Side-chain swaps in a minibinder against D,D-heptose 1,7-bisphosphate phosphatase

The target was D,D-heptose 1,7-bisphosphate phosphatase from Bacteroidota.

Target sequence: MNKALFLDRDGVINHDRGDIFTNEDFIFNEEIFDICREYSDNGFLIIVITNQARIAKGIYTEEDFLKLTSWMIEQFRNRGIIISKVFYCPHHPDFTGPCSCRKPEPGMLLRAINEFDLDITECVLFGDKETDLEAGRKAGIPEKNLHYYKAGQTGEMFSKVKD

Starting minibinder: MKKLSEKEMLEKAIEIVKELEKKYGGLNVYKGSKGEPLYFLRAPYNPDLVKEAVERARESPFIEVIAETEDAVLIVVRRQ

This is the structural model for those sequences.
């Protein structure tokens, strides 16, 4: 069985600055690369789990998301980090109705667990919102492995000590 | 010959995409602009399609399954 580091995108990988459509709008939290490299060096797969409700709202297209995501993955690759896959939810209850994948529902995590044959008890999650942690909790990630990420202030890895 | 040029490898990657489209149907194909992957593909989610796309990506460094949602997988064809 494998183990994974699950990352939210907005607020964890990049600055959460409203509408992000292109790589020009996308500002990395640079400390994330060192964190991912450490986890990857310890045998973790790196998997991204992201709500993208702006697709449901028609603010940007799935094609826009695909292009941005391809570019993001290449930036990680250029730094020696492999993202195994991005799981995204293009839904919002007010625009596309109910779904099982929008965080805090665990659907994206459960799909990743099945696809990558993950031992959920060895997985770790970084999120910047309670909905991220709740999705992880519902998926069976141990509380000790669910971490709030606060970017830009300390560069601190909450998971190692306190969070 | 034994070694394919970059152009020949890209042509083979494009043929693989066409084979997947013929077999499973429903692909949406978007051409990339300069500086982007050659093609971006949205395929309807199908476990057999996903499995085959992953296997084919091992045959070609130009094909990558990069993202998925419950309804679709997202694939790129890129120059190396």

All structures and binding effects here were model predictions, and experiments might show something different.

The first mutant, E36Y, was predicted to bind much more weakly than the starting design, which served as the reference. Glu36, on the binder's second strand, had lain against the target's Lys67 and formed a salt bridge with it. The uncharged tyrosine only grazed the target's Asn23 and Trp71, and the binder's Ile66 and Leu74 also lost some packing. Giving up a charge pair for a ring with nowhere to settle probably explained the drop.

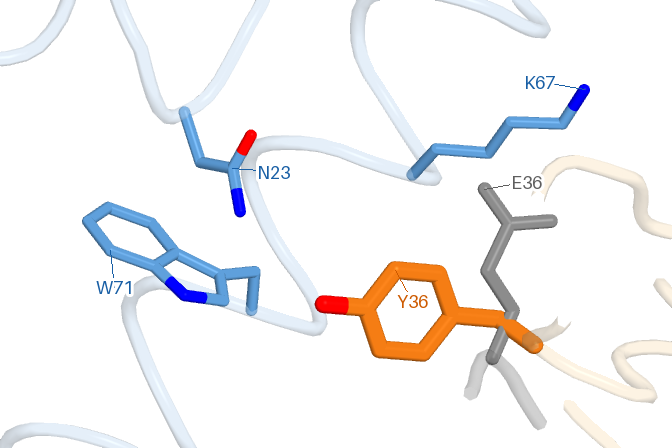
E36Y near the target's Asn23, Lys67 and Trp71, with the old side chain in gray, the new one in orange and target residues in blue. These views use one predicted model apiece and draw its polar contacts as dashes; the description keeps to bonds found in a majority of the models.

D71N was predicted to be very harmful, and the model could no longer place the binder with confidence. Asp71 sat in a binder loop and merely brushed the target's His91, so its contacts did not explain why removing the charge cost so much.

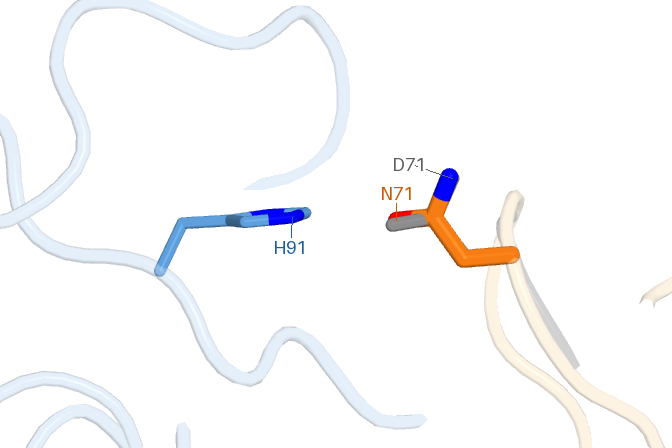
D71N beside the target's His91.

A67K was expected to be a far weaker binder, with no reliable pose. Ala67, on the binder's third strand, had nestled against the target's Val86 and Tyr88. Its neighbours Ile66 and Glu68 paired with that target strand through backbone hydrogen bonds, and such a close approach likely left no room for a long, charged lysine.

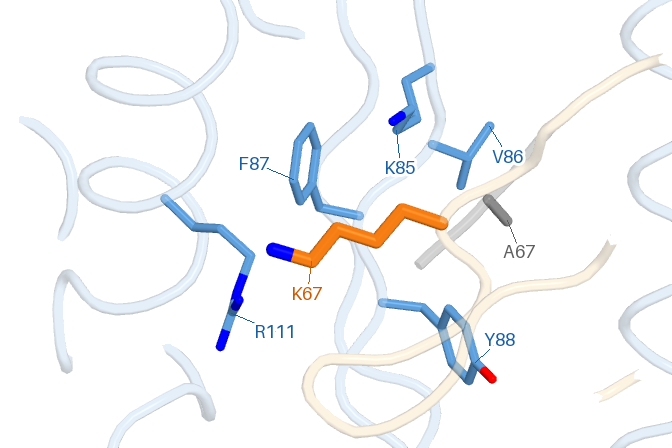
A67K laid onto the reference pose, by the target's Val86, Phe87 and Tyr88.

For R78S, the prediction was weaker binding. Arg78, in the binder's tail, had formed a salt bridge with the target's Glu74, though it also lay near the like-charged Arg77. Serine kept no lasting contact, which suggested that the attraction had been worth more than the repulsion cost.

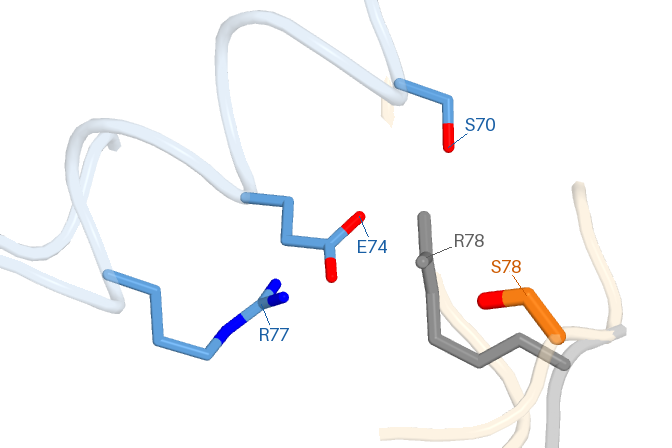
R78S with the target's Ser70, Glu74 and Arg77.

The double mutant E70Q/L74N was predicted to be strongly deleterious and gave no dependable pose. The binder's Glu70, in a loop, had hydrogen-bonded to the target's Ser100 and rested on His91 and Cys101. Its Leu74, on the fourth strand, had covered the target's Phe65, Leu66 and Tyr88. A polar asparagine seemed a poor match for that greasy patch, but the two swaps could not be judged separately.

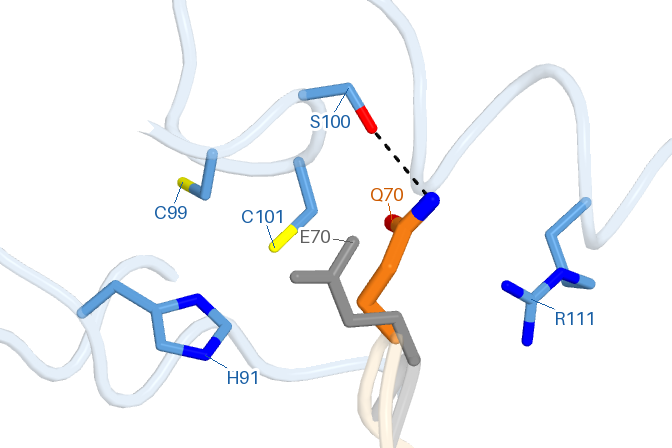
E70Q near the target's His91, Ser100 and Cys101.

R42K/E64Q was likewise predicted to bind far more weakly, and its placement was uncertain. Both positions had made salt bridges: Arg42, on the binder's second strand, with the target's Glu62, and Glu64, on the third, with the target's Arg77. Lysine kept its charge while glutamine did not, making E64Q the likelier suspect, though this mutant could not prove it.

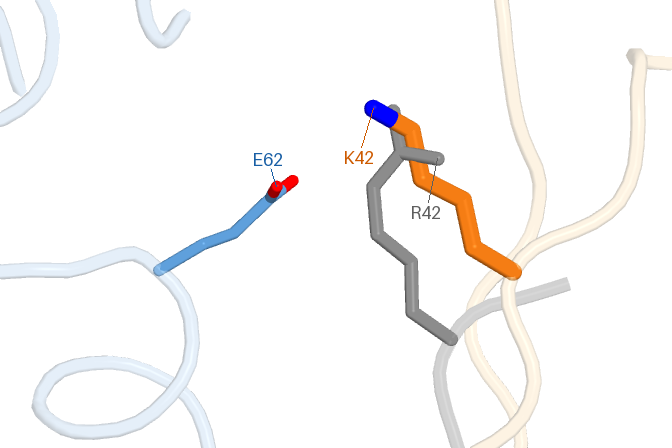
R42K opposite the target's Glu62.

E64P was predicted to be very harmful, with no convincing pose. Proline could not replace the binder's salt bridge to the target's Arg77. It also lacks a backbone NH, so it may have distorted the strand that paired with the target.

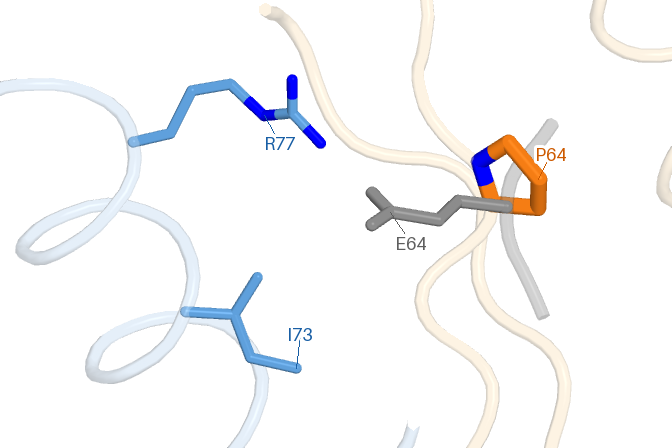
E64P next to the target's Ile73 and Arg77.

With T69G, the design was expected to be a much weaker binder, and the model settled on no clear arrangement. Thr69, on the binder's third strand, had hydrogen-bonded to the backbone of the target's Tyr88 and leaned on Tyr88 and Pro90. Glycine offered no side chain for either job and may have loosened the strand.

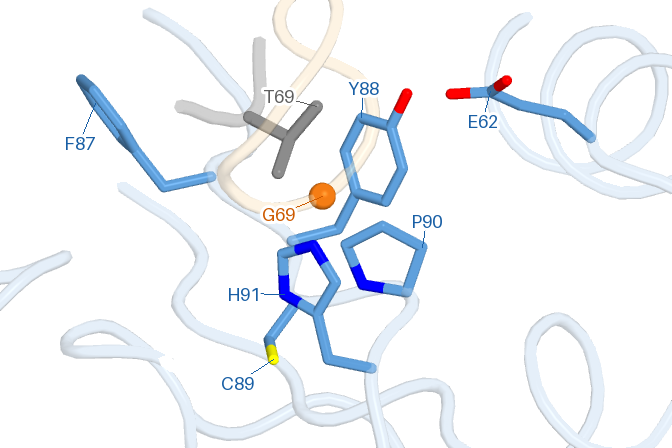
T69G laid onto the reference pose, by the target's Tyr88 and Pro90.

T69S was predicted to bind more tightly and became the reference. Serine still rested on the target's Tyr88 and Pro90, but the hydrogen bond to Tyr88 gave way to one from the binder's backbone to the target's Arg111. Elsewhere, the binder's Tyr30 moved from the target's Glu63 to Lys67, which the binder's Phe40 no longer touched. Shedding a methyl group may have let the strand seat more comfortably while retaining the packing that glycine could not supply.

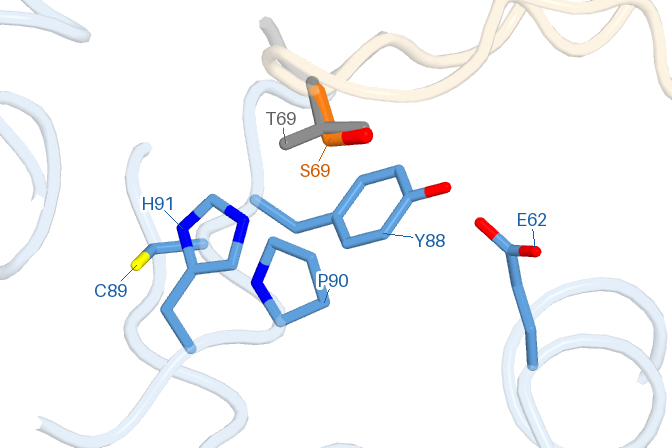
T69S with the target's Tyr88, Pro90 and His91.

Y39W was predicted to be beneficial and was carried forward alongside Ser69. Neither ring at this position on the binder's second strand made steady contact with the target. The binder's Glu36 regained its salt bridge with the target's Lys67, so the effect may have been indirect, perhaps through the binder's own fold.

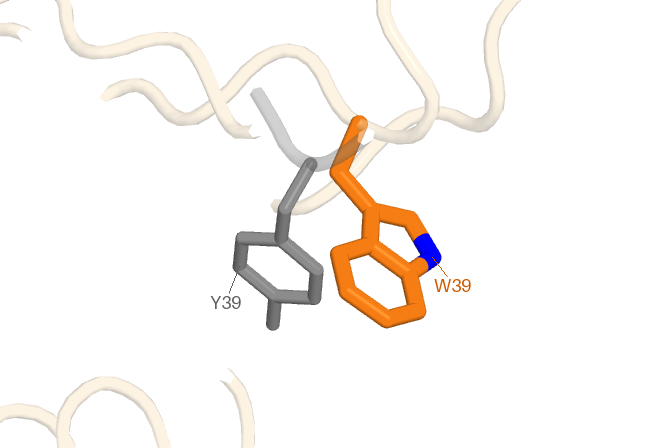
Y39W, with no target residue close enough to be drawn.

E68A/S69W was predicted to be highly deleterious, leaving the binder without a trustworthy pose. Glu68 had been central to the binder's third strand, forming salt bridges with the target's Lys85 and Arg111, lying against Phe87 and pairing its backbone with Val86 and Tyr88. Alanine removed the charge, while tryptophan put a large ring where serine had fitted beside the target's Pro90. Either could have caused the loss.

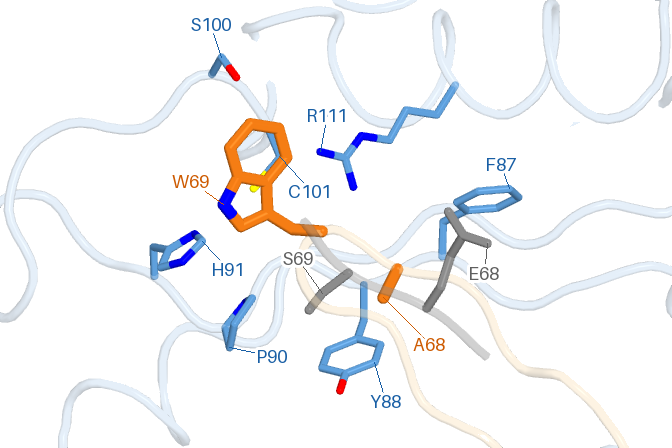
E68A/S69W among the target's Phe87, Tyr88, Pro90 and Arg111.

The reversion S69T was expected to be a far weaker binder than the reference, which now carried Trp39. Threonine recovered the hydrogen bond to the backbone of the target's Tyr88 and gave up the one to Arg111. This supported the preference for serine, although the contacts hardly accounted for the size of the drop.

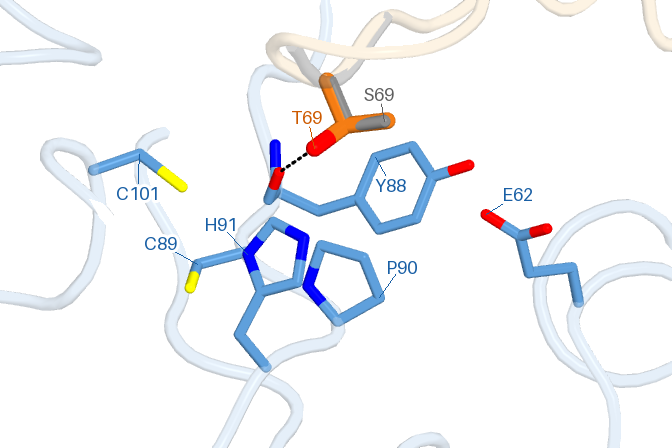
S69T beside the target's Tyr88 and Pro90.

Much weaker binding was predicted for R42K/L74R, which could not be placed reliably. The binder's Arg42 had paired with the target's Glu62, and its Leu74 had nestled among the target's Glu62, Phe65, Leu66 and Tyr88. Burying an arginine in that mostly nonpolar patch was the more plausible problem, though neither swap was isolated here.

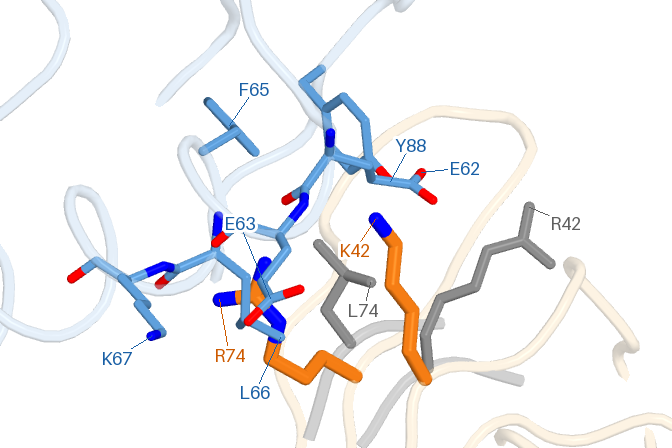
R42K/L74R laid onto the reference pose, near the target's Glu62, Phe65, Leu66 and Tyr88.

E68I/S69L was predicted to be very harmful and also lacked a credible pose. Isoleucine could not reproduce the binder's salt bridges to the target's Lys85 and Arg111, and leucine may have crowded the space by the target's Tyr88 and Pro90. As with E68A/S69W, lost charge and added bulk came together, so the blame could not be divided.

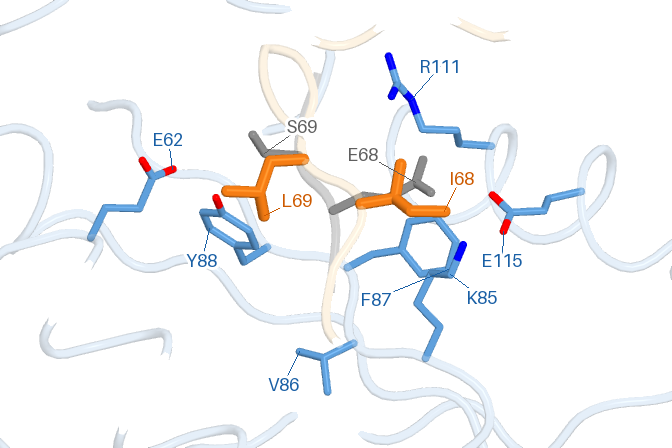
E68I/S69L laid onto the reference pose, by the target's Lys85, Tyr88 and Arg111.

Y45D/R79K was predicted to bind far more tightly and became the new reference, in a shifted pose. Tyr45, in a binder loop, had rested on the target's Arg111, whereas aspartate made no steady contact. In the tail, Arg79 had made no lasting contact, but Lys79 formed a salt bridge with the target's Glu74 and lay against Arg77 despite their like charges.

With the shift, the binder's Lys34 also paired with the target's Glu74, and its Leu38 settled on the target's Lys67 and Ser70. The binder's Glu36 and Glu64 lost their salt bridges, and its Arg42 lost its packing on the target's Glu62. The gain may have come from this rearrangement as a whole, and neither swap could be credited alone.

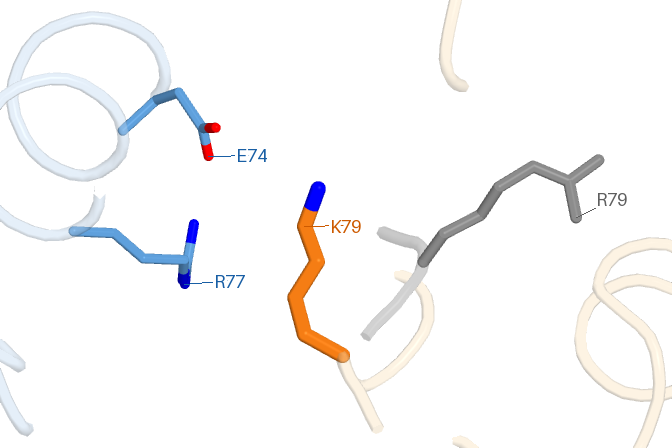
R79K by the target's Glu74 and Arg77, with the old binder laid onto the new pose.

A67V was predicted to be strongly deleterious, with no well-defined pose. In the reference, the binder's Ala67 only skimmed the target's Leu66, Thr69, Lys85, Val86 and Tyr88. Valine might have filled a gap there, but together with A67K the result suggested a space too tight for anything much larger than a methyl group.

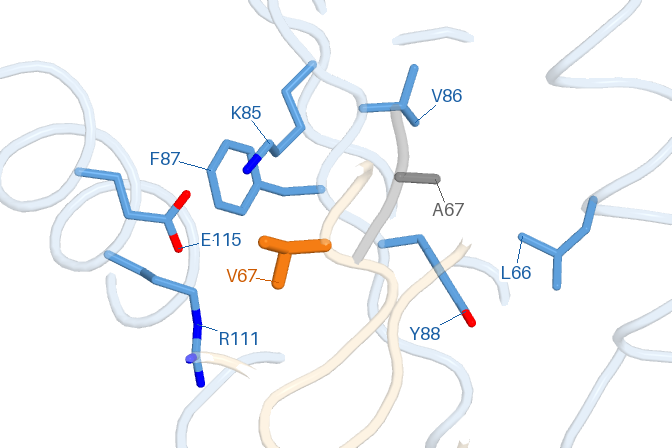
A67V laid onto the reference pose, among the target's Leu66, Val86 and Tyr88.

R42K on its own was predicted to be neutral, and the reference kept arginine. Lysine preserved the salt bridge to the target's Glu62, while the binder's Lys34 added some packing against the target's Glu74. This cast further suspicion on E64Q and L74R in the earlier double mutants, although those had been built on references with a different pose.

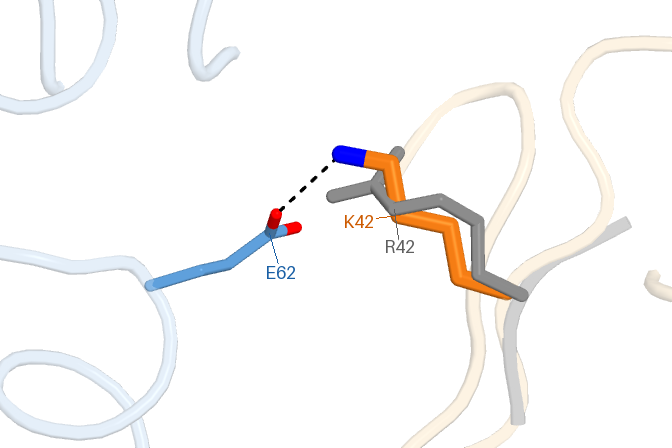
R42K with the target's Glu62.

The best design overall carried Y39W/Y45D/T69S/R79K. It had a confidently modelled interface and was predicted to bind far more tightly than the starting minibinder.

Final sequence: MKKLSEKEMLEKAIEIVKELEKKYGGLNVYKGSKGEPLWFLRAPDNPDLVKEAVERARESPFIEVIAESEDAVLIVVRKQ

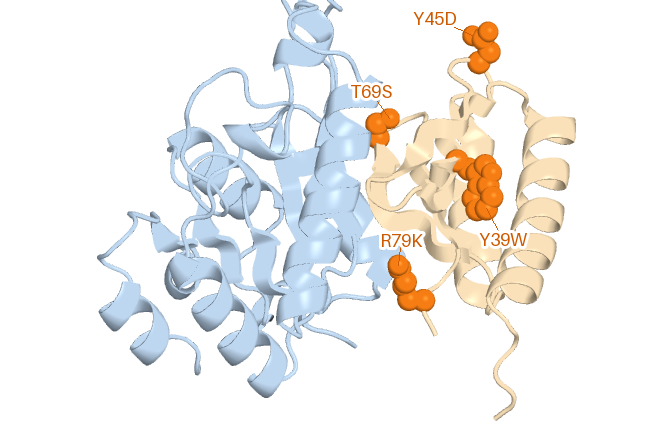
The final complex, with the target in pale blue, the binder in pale orange and the side chains that differ from the start as orange spheres.

Against this target, the predictions favored a binder strand paired through Ile66 and Glu68 with the backbone of the target's Val86 and Tyr88. Along that strand, they favored a tiny alanine at 67, an acid at 68 to meet the target's Lys85 and Arg111, and a serine at 69 against its Tyr88 and Pro90. Nonpolar binder residues covered the neighbouring target helix, with Phe40 and Leu74 on its Leu66, Leu38 on its Lys67 and Ser70, and Ile66 on its Ser70 and Ile73. Around the rim, the preferred design offered positive charge to the target's acids: arginine or lysine at binder position 42 for Glu62, and Lys34 and Lys79 for Glu74.

The predictions argued against enlarging binder position 67, putting glycine or threonine at 69, placing proline at 64, or neutralizing Asp71. In the earlier pose, giving up the salt bridges of the binder's Glu36 or Arg78 was also costly. Removing the acid at 68, adding a large side chain at 69 and making 74 polar or charged all looked unfavorable too, though that evidence came only from double mutants.